# Interface edits in a minibinder designed against Cmr5

The target was the bacterial CRISPR type III-B/RAMP module-associated protein Cmr5.

Target sequence: MAQTLEQQRAQDAWDKCATYSKEQVNIAKSLPALIMNSGLMQVLAFAHQKKGNHENVAEQLRAWLSNRFPHVLPSSDFAAFMEALMKLEHAQDYQAINAEAFAWLKWLRQLAAARKGGE

Starting minibinder sequence: SESDEERERRMLRILEEDIEGIVDVSQLLRDAIERGDPEDAETYLRFVIGSIRRFIRHFREFVRFLRRRQ

The two are predicted to dock like this:
């Protein structure tokens, strides 16, 4: 029996946050608010510019989104991912990608805190 | 097709999420201050301010909704 989408989101987040530092946990917890403030593309660009822990967490989000939407987001590489977002032709694709980001980040922030034991 | 009760629960959930966001972004600001990084501190302060403005906007919408139900 195949996993539900919620199980897949939780499993992916669980595996990816296994070795998070305290800073990575705090970044993961803040990403939904940052995206609500500035939008997905601006936050991905900000995290990429910051490098290090911000980029590590942002790349994991891009990787999940590429896995979920491989036909419109075929690569998690920053430049390719951003170009694919800029080239989206249908508003519904952008809306679905954003909804998926929030759904996955909900699991990531909860599991990262629980796994680290710090929040 | 959303009932008044469903809309109220949704609006309360949004307010709770806004508050959580303010707290979470504030932790990034606190971390930047502790490590002495003024550029990050200014950036995260702007994000904290943006989160507060979002909360205020949603709070005003909620009060407006409650007033219609008088």
């Amino acid at each position: 029996m195949a996993q539900t989408l919620e199980q897949q989101r939780a499993q992916d987040a669980w595996d990816k946050c296994a070795t998070y530092s305290k800073e990575q946990v705090n970044i993961a917890k803040s990403l939904p608010a940052l995206i609500m403030n500035s939008g997905l593309m601006q936050v991905l660009a900000f995290a990429h510019q910051k490098k290090g822990n911000h980029e590590n967490v942002a790349e994991q989000l891009r990787a999940w989104l590429s896995n979920r939407f491989p036909h419109v987001l075929p690569s998690s590489d920053f430049a390719a991912f951003m170009e694919a977002l800029m080239k989206l032709e249908h508003a519904q694709d952008y809306q679905a990608i954003n909804a998926e980001a929030f759904a996955w980040l909900k699991w990531l922030r909860q599991l990262a805190a629980a796994r680290k034991g710090g929040e | 097709s959303e009932s008044d009760e469903e809309r109220e629960r949704r609006m309360l959930r949004i307010l709770e999420e806004d508050i959580e966001g303010i707290v979470d972004v504030s932790q990034l600001l606190r971390d930047a201050i502790e490590r002495g990084d003024p550029e990050d501190a200014e950036t995260y302060l702007r994000f904290v301010i943006g989160s507060i403005r979002r909360f205020i906007r949603h709070f005003r919408e909620f009060v407006r909704f409650l007033r219609r139900r008088q």

All structures and binding outcomes described here were computed, and none rests on an experimental measurement.

## 1. G50A

G50A was predicted to be harmless but brought no gain, so the starting sequence remained the working design. G50, in binder helix 2, only grazed target N37, whereas the added methyl group of alanine packed against it. Binder F47, however, lost its backbone hydrogen bond to the same asparagine, and the two effects may have offset each other.

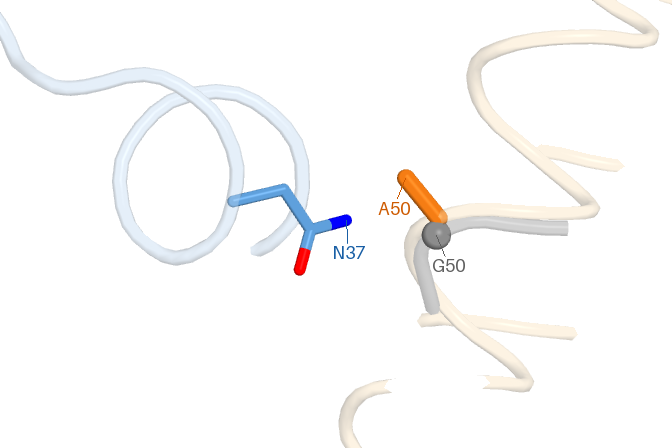
G50A beside target N37, with the old side chain in gray, the new one in orange and the target in blue. The close-ups each come from a single predicted structure, whose polar contacts are dashed; only those that persist from model to model count as bonds in the text.

## 2. L28A+F47L

L28A+F47L underperformed the working design in silico and was dropped. L28, in binder helix 1, had rested against target N26, I27 and S30, while F47, in helix 2, had covered target L34 and F46. The mutant could not be placed on the target with confidence. Trimming nonpolar surface from both helices was a plausible cause, but the effects of the two edits could not be separated.

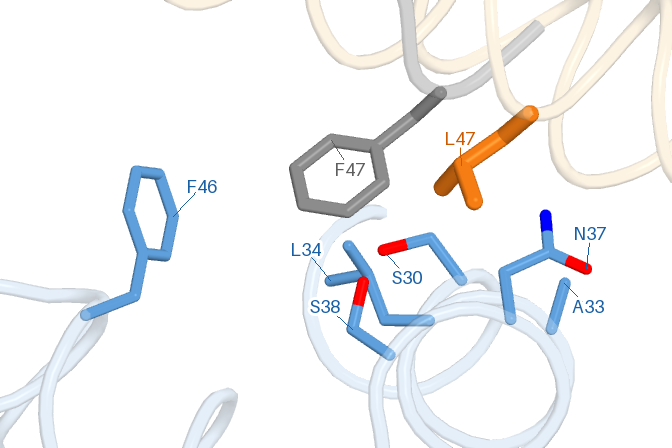
F47L with nearby target residues, including L34, N37 and F46.

## 3. V25E+F47I

V25E+F47I was predicted to impair binding severely and was not kept. Binder V25 and F47 had both packed against target L34, and without them no reliable binding geometry emerged. A carboxylate at position 25 would probably suit that leucine poorly, and a β-branched isoleucine fills space differently from a flat ring. Either edit, or both, could have been responsible.

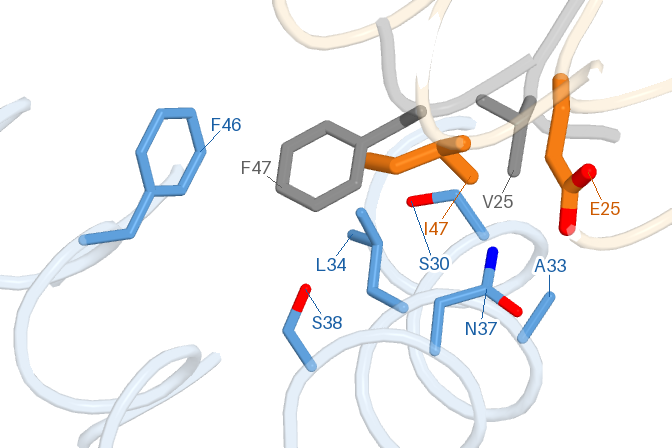
V25E+F47I with surrounding target residues, including S30, L34 and F46.

## 4. F47Q

F47Q was far superior by the score and became the working design. Glutamine gave up the ring's contact with target F46 but preserved the packing against target L34 and the backbone hydrogen bond to target N37. Its amide, which can both donate and accept hydrogen bonds, also engaged target N37 and S38. On helix 1, binder D24 gained a salt bridge to target K29 and a backbone hydrogen bond to target S30. The result suggested that polar partners mattered more at position 47 than aromatic packing did.

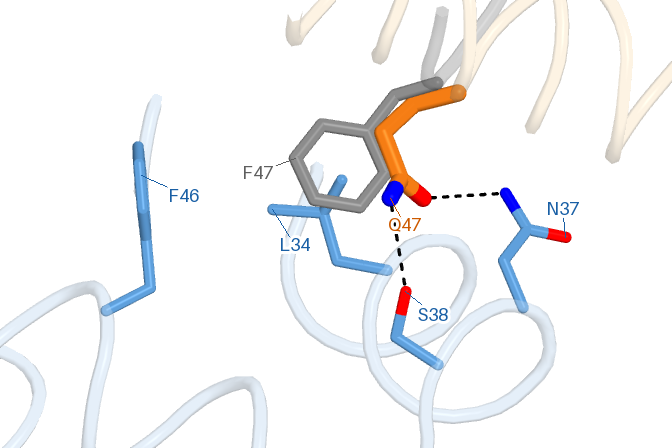
F47Q among target L34, N37, S38 and F46.

## 5. V25L+S51N

The V25L+S51N mutant was expected to be a much weaker binder than the working design and was discarded. Leucine at binder position 25 reached target A33 as well as L34. In helix 2, binder S51 had hydrogen-bonded to target N37, but asparagine made only glancing contact with target A33 and N37. The lost bond was a likely cost, although crowding by the larger leucine could not be excluded.

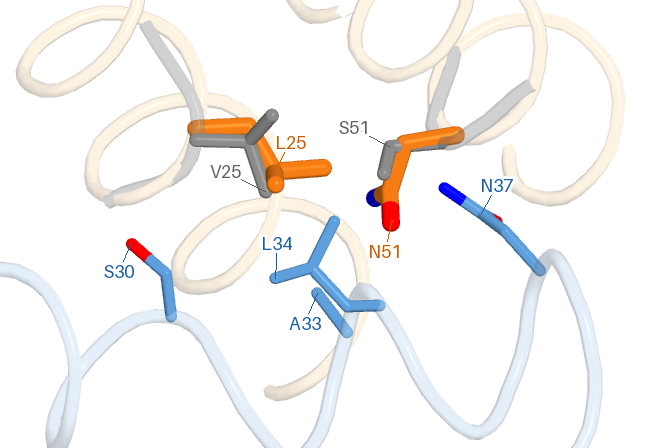
V25L+S51N opposite target S30, A33, L34 and N37.

## 6. S51N+R60E

S51N+R60E was far inferior by the score, leaving the working design unchanged. Binder N51 again failed to reproduce the serine's hydrogen bond to target N37. Binder R54 also lost its bond to that residue and turned to the backbone of target M36. Position 60 had no persistent contact with the target before or after the edit. S51N, shared with the previous mutant, was therefore the likelier cause, though the charge reversal could have acted indirectly.

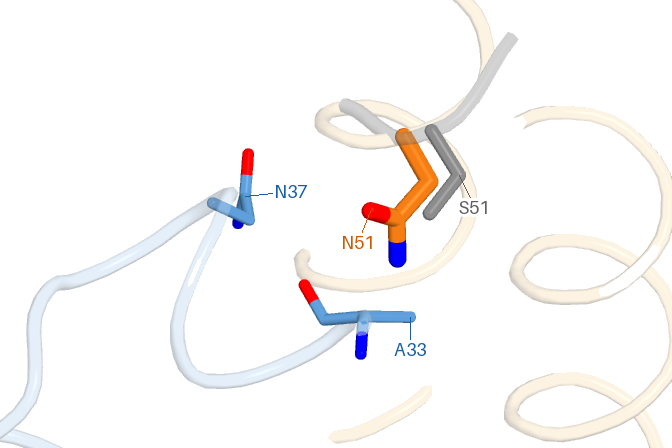
S51N next to target A33 and N37.

## 7. Y44F+G50A

Y44F+G50A was predicted to improve binding, and both edits joined F47Q in the working design. Removing the hydroxyl at binder position 44 sacrificed a hydrogen bond to target H54, but the ring stayed against target F46. Binder A50 packed against target N37, this time without costing position 47 its backbone hydrogen bond. G50A alone had been neutral, but only in the F47 background, so the gain could not be assigned to either edit.

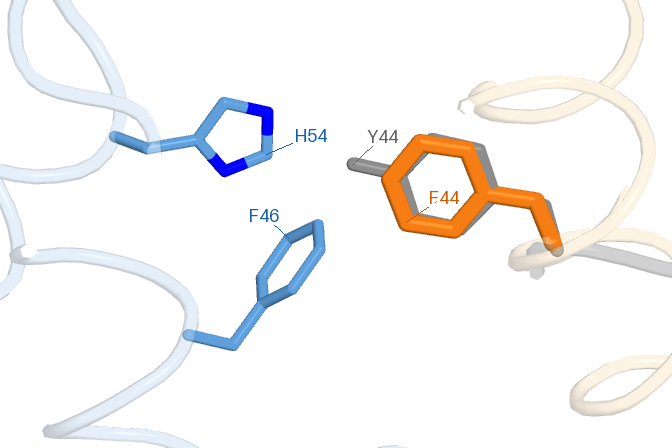
Y44F with target F46 and H54.

## 8. A50T

A50T performed about as well as the working design in silico, and alanine was retained. Threonine lay against target N37 just as alanine had. Its extra bulk appeared to be tolerated, but its hydroxyl found no hydrogen-bonding partner on the target.

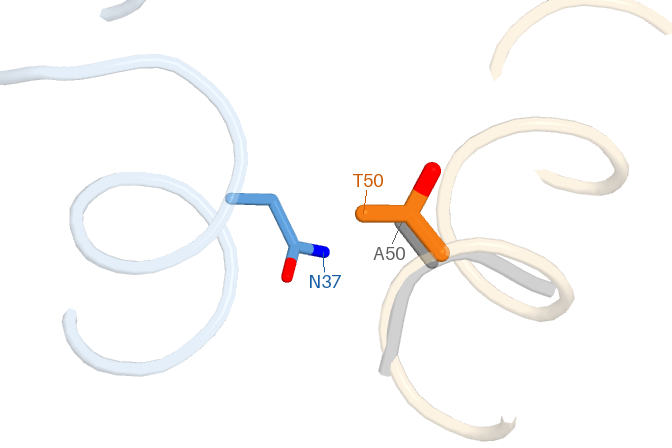
A50T alongside target N37.

## 9. R35A+Q47V

R35A+Q47V was predicted to be very harmful and was set aside. R35, in binder helix 1, had only brushed target E23, so alanine removed little direct contact. Valine at position 47 packed against target L34 and N37, but the hydrogen bonds to target N37 and S38 disappeared, as did the packing of binder T43 against target F46. New contacts from binder D40, F44 and R54 did not compensate. Loss of the glutamine's polar bonds was the most plausible explanation, although neither edit was tested alone.

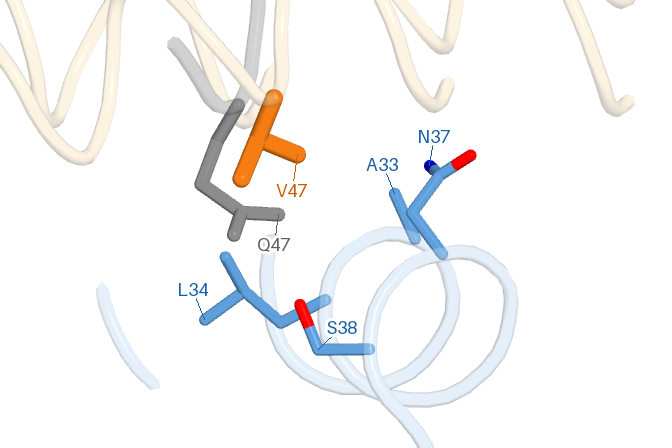
Q47V among target A33, L34, N37 and S38.

## 10. Q47W

Q47W underperformed by a wide margin in silico and was not adopted. Tryptophan contacted target L34 and F46 and hydrogen-bonded to target S38. It made no hydrogen bond to target N37, however, and binder D24 lost its backbone bond to target S30. A large aromatic surface apparently could not replace these interactions, even with the serine still engaged.

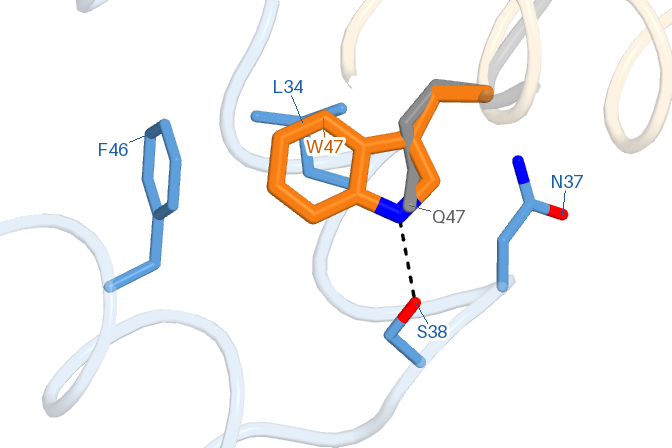
Q47W with target L34, N37, S38 and F46.

## 11. A50Q

A50Q was roughly equivalent by the score, so the working design kept alanine. Glutamine packed against target N37 without adding a hydrogen bond. Together with A50T, this suggested that binder position 50 had room for larger polar side chains but gained nothing from them.

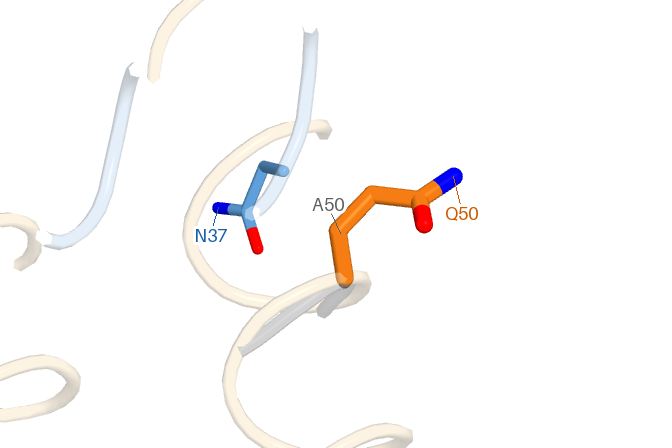
A50Q beside target N37.

## 12. D24L

D24L was predicted to impair binding greatly and was rejected. D24, in binder helix 1, had formed salt bridges with target K29 and R109 and a backbone hydrogen bond to target S30. Leucine retained only the packing against the lysine, and binder Q27 no longer rested on target N26. The penalty probably reflected placing a nonpolar group where the target's positive charges had been paired with a carboxylate.

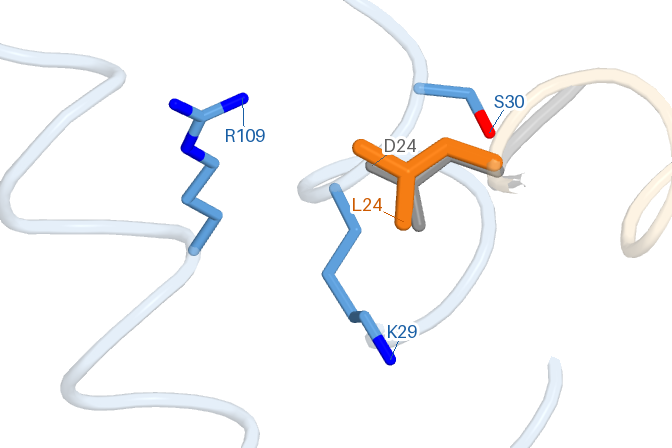
D24L facing target K29, S30 and R109.

## 13. D24Q

The D24Q mutant was expected to be a weaker binder, and aspartate stayed. Glutamine lay against target K29 and S30, but the salt bridges and backbone hydrogen bond at this position were gone. Binder E17 formed a new salt bridge with target R109, which may partly explain why the penalty was smaller than for leucine. Both mutants pointed to a need for negative charge at position 24, beyond polarity alone.

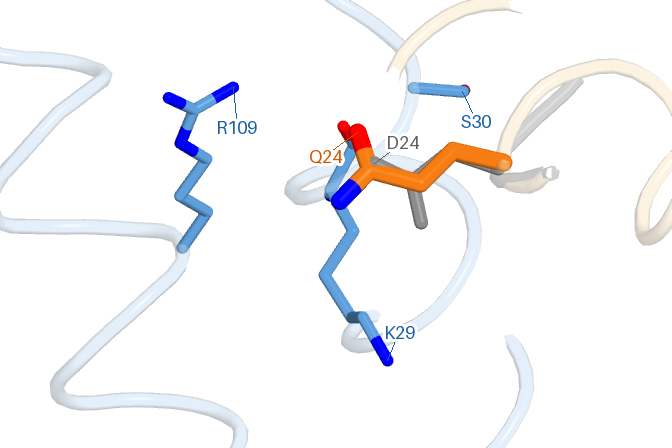
D24Q with target K29, S30 and R109.

## 14. D40E

D40E was predicted to leave binding essentially unchanged and was not carried forward. The longer acid in binder helix 2 preserved the salt bridge to target K50 and also packed against that lysine, while binder F44 gained contact with target L34. Either acid appeared adequate for the charge pair, and the extra packing brought no evident benefit.

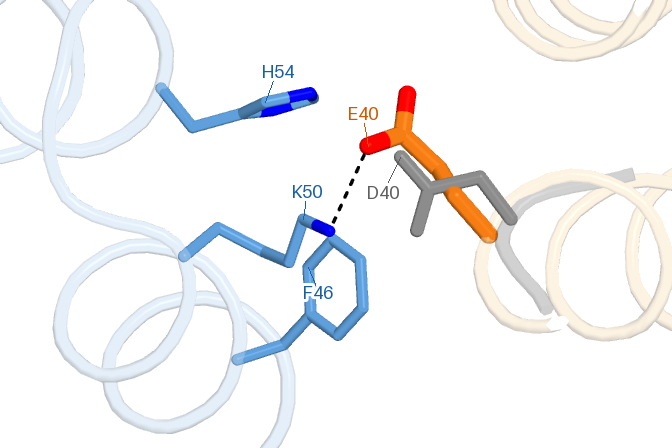
D40E near target F46, K50 and H54.

## 15. F44L

F44L was markedly inferior by the score, and phenylalanine was kept. The ring of binder F44 had packed against target F46, whereas leucine made no lasting contact with the target. Because tyrosine and phenylalanine both supported this packing, the position seemed to need the reach and flat face of an aromatic ring as well as hydrophobicity.

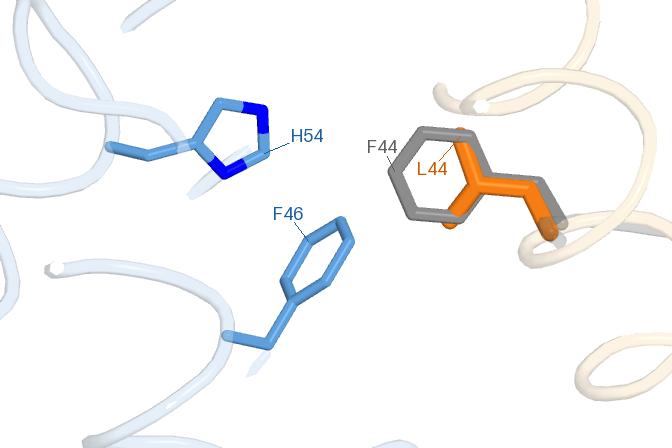
F44L opposite target F46 and H54.

## 16. R54E

R54E was predicted to be harmful and was dropped. R54, in binder helix 2, had lain against target M36 and hydrogen-bonded to target N37, but glutamate merely skimmed the asparagine. The arginine had no salt bridge to the target, so the loss may have reflected its long aliphatic stem and hydrogen-bond donors more than its charge.

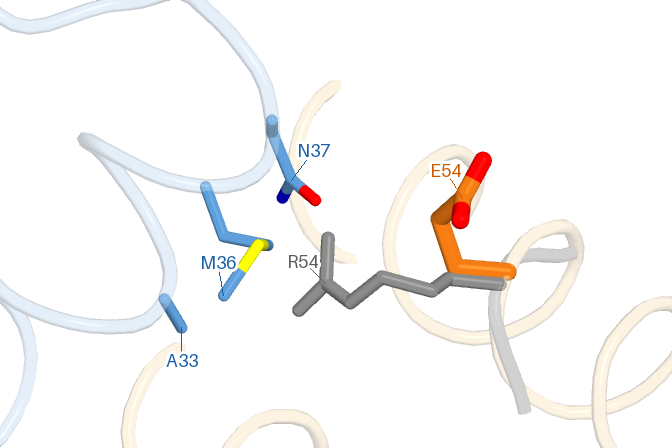
R54E with target A33, M36 and N37.

## 17. Q47F

Q47F, a return to the starting residue, strongly underperformed the working design in silico and was not retained. The ring restored contact with target F46 and still touched target L34, but the hydrogen bonds to target N37 and S38 were lost. Binder D24 also lost its backbone bond to target S30, and binder R54 its bond to target N37. The predicted advantage of glutamine thus held alongside F44 and A50, perhaps partly because it helped seat both helices.

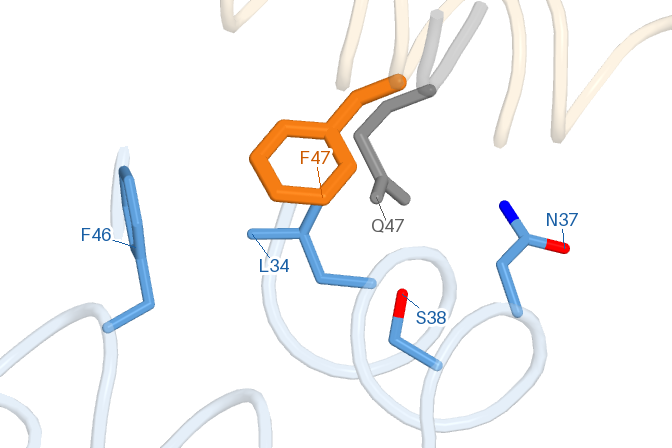
Q47F among target L34, N37, S38 and F46.

## 18. Q47S

Q47S was inferior by the score, so glutamine remained. Serine maintained the backbone and side-chain hydrogen bonds to target N37 but no longer engaged target L34 or S38. Its penalty was smaller than those of tryptophan and phenylalanine, which had lost the bonds to the asparagine. This suggested that bonding to target N37 mattered most, with the length of glutamine supplying useful additional contacts.

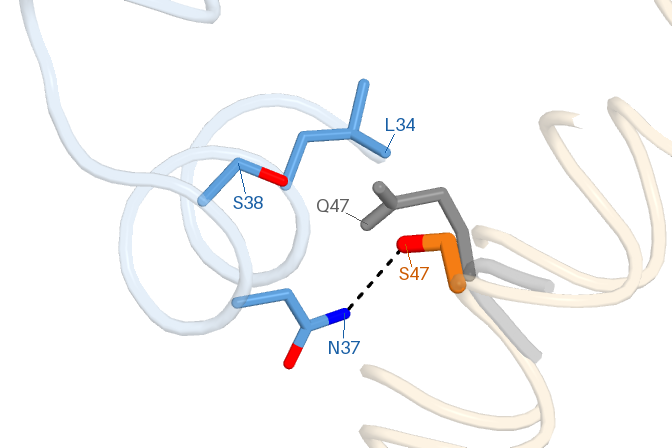
Q47S beside target L34, N37 and S38.

## 19. R35Q

R35Q was predicted to be harmless, without an advantage, and the working design stood. Like arginine, glutamine at binder position 35 made only marginal contact with target E23. The positive charge at this edge of the interface appeared to contribute little.

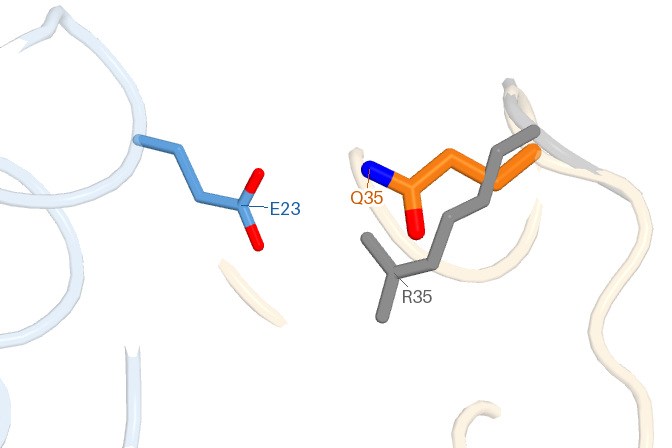
R35Q near target E23.

## Final design

The best design overall was F47Q+Y44F+G50A, reached with mutant 7. It was expected to be a far stronger binder than the starting design, and its interface was modelled with confidence.

Final sequence: SESDEERERRMLRILEEDIEGIVDVSQLLRDAIERGDPEDAETFLRQVIASIRRFIRHFREFVRFLRRRQ

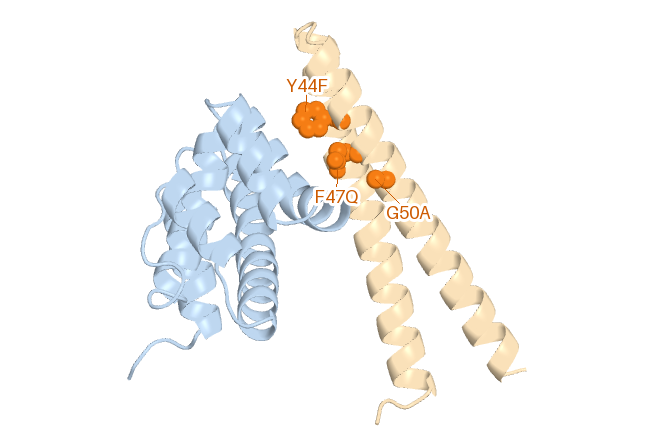
The final complex, with the target in pale blue, the binder in pale orange and the side chains changed by F47Q+Y44F+G50A as orange spheres.

## What the predictions favored against Cmr5

The predictions favored a binder that surrounded target N37 with hydrogen-bonding groups from helix 2. Glutamine was the best residue tried at binder position 47, where it bonded to target N37 and S38 while packing against target L34. The small hydroxyl side chain of binder S51 and the long hydrogen-bond donor R54 completed this cluster. Binder position 44 called for an aromatic ring against target F46, and position 24 for an acid paired with target K29 and R109.

Other binder positions were more permissive: 40 accepted either acid opposite target K50, 50 accepted alanine, threonine or glutamine, and 35 accepted arginine or glutamine. The nonpolar binder residues V25 and L28 seemed worth preserving, although they, like S51, were changed only in double mutants. Binder E20, Q27, D31 and T43 also contacted the target but were never edited.

The predictions disfavored aromatic or short side chains at binder position 47, uncharged residues at 24, leucine at 44, glutamate at 54 and probably asparagine at 51. In these mutants, added packing did not make up for disrupting the polar interactions of binder Q47 and D24.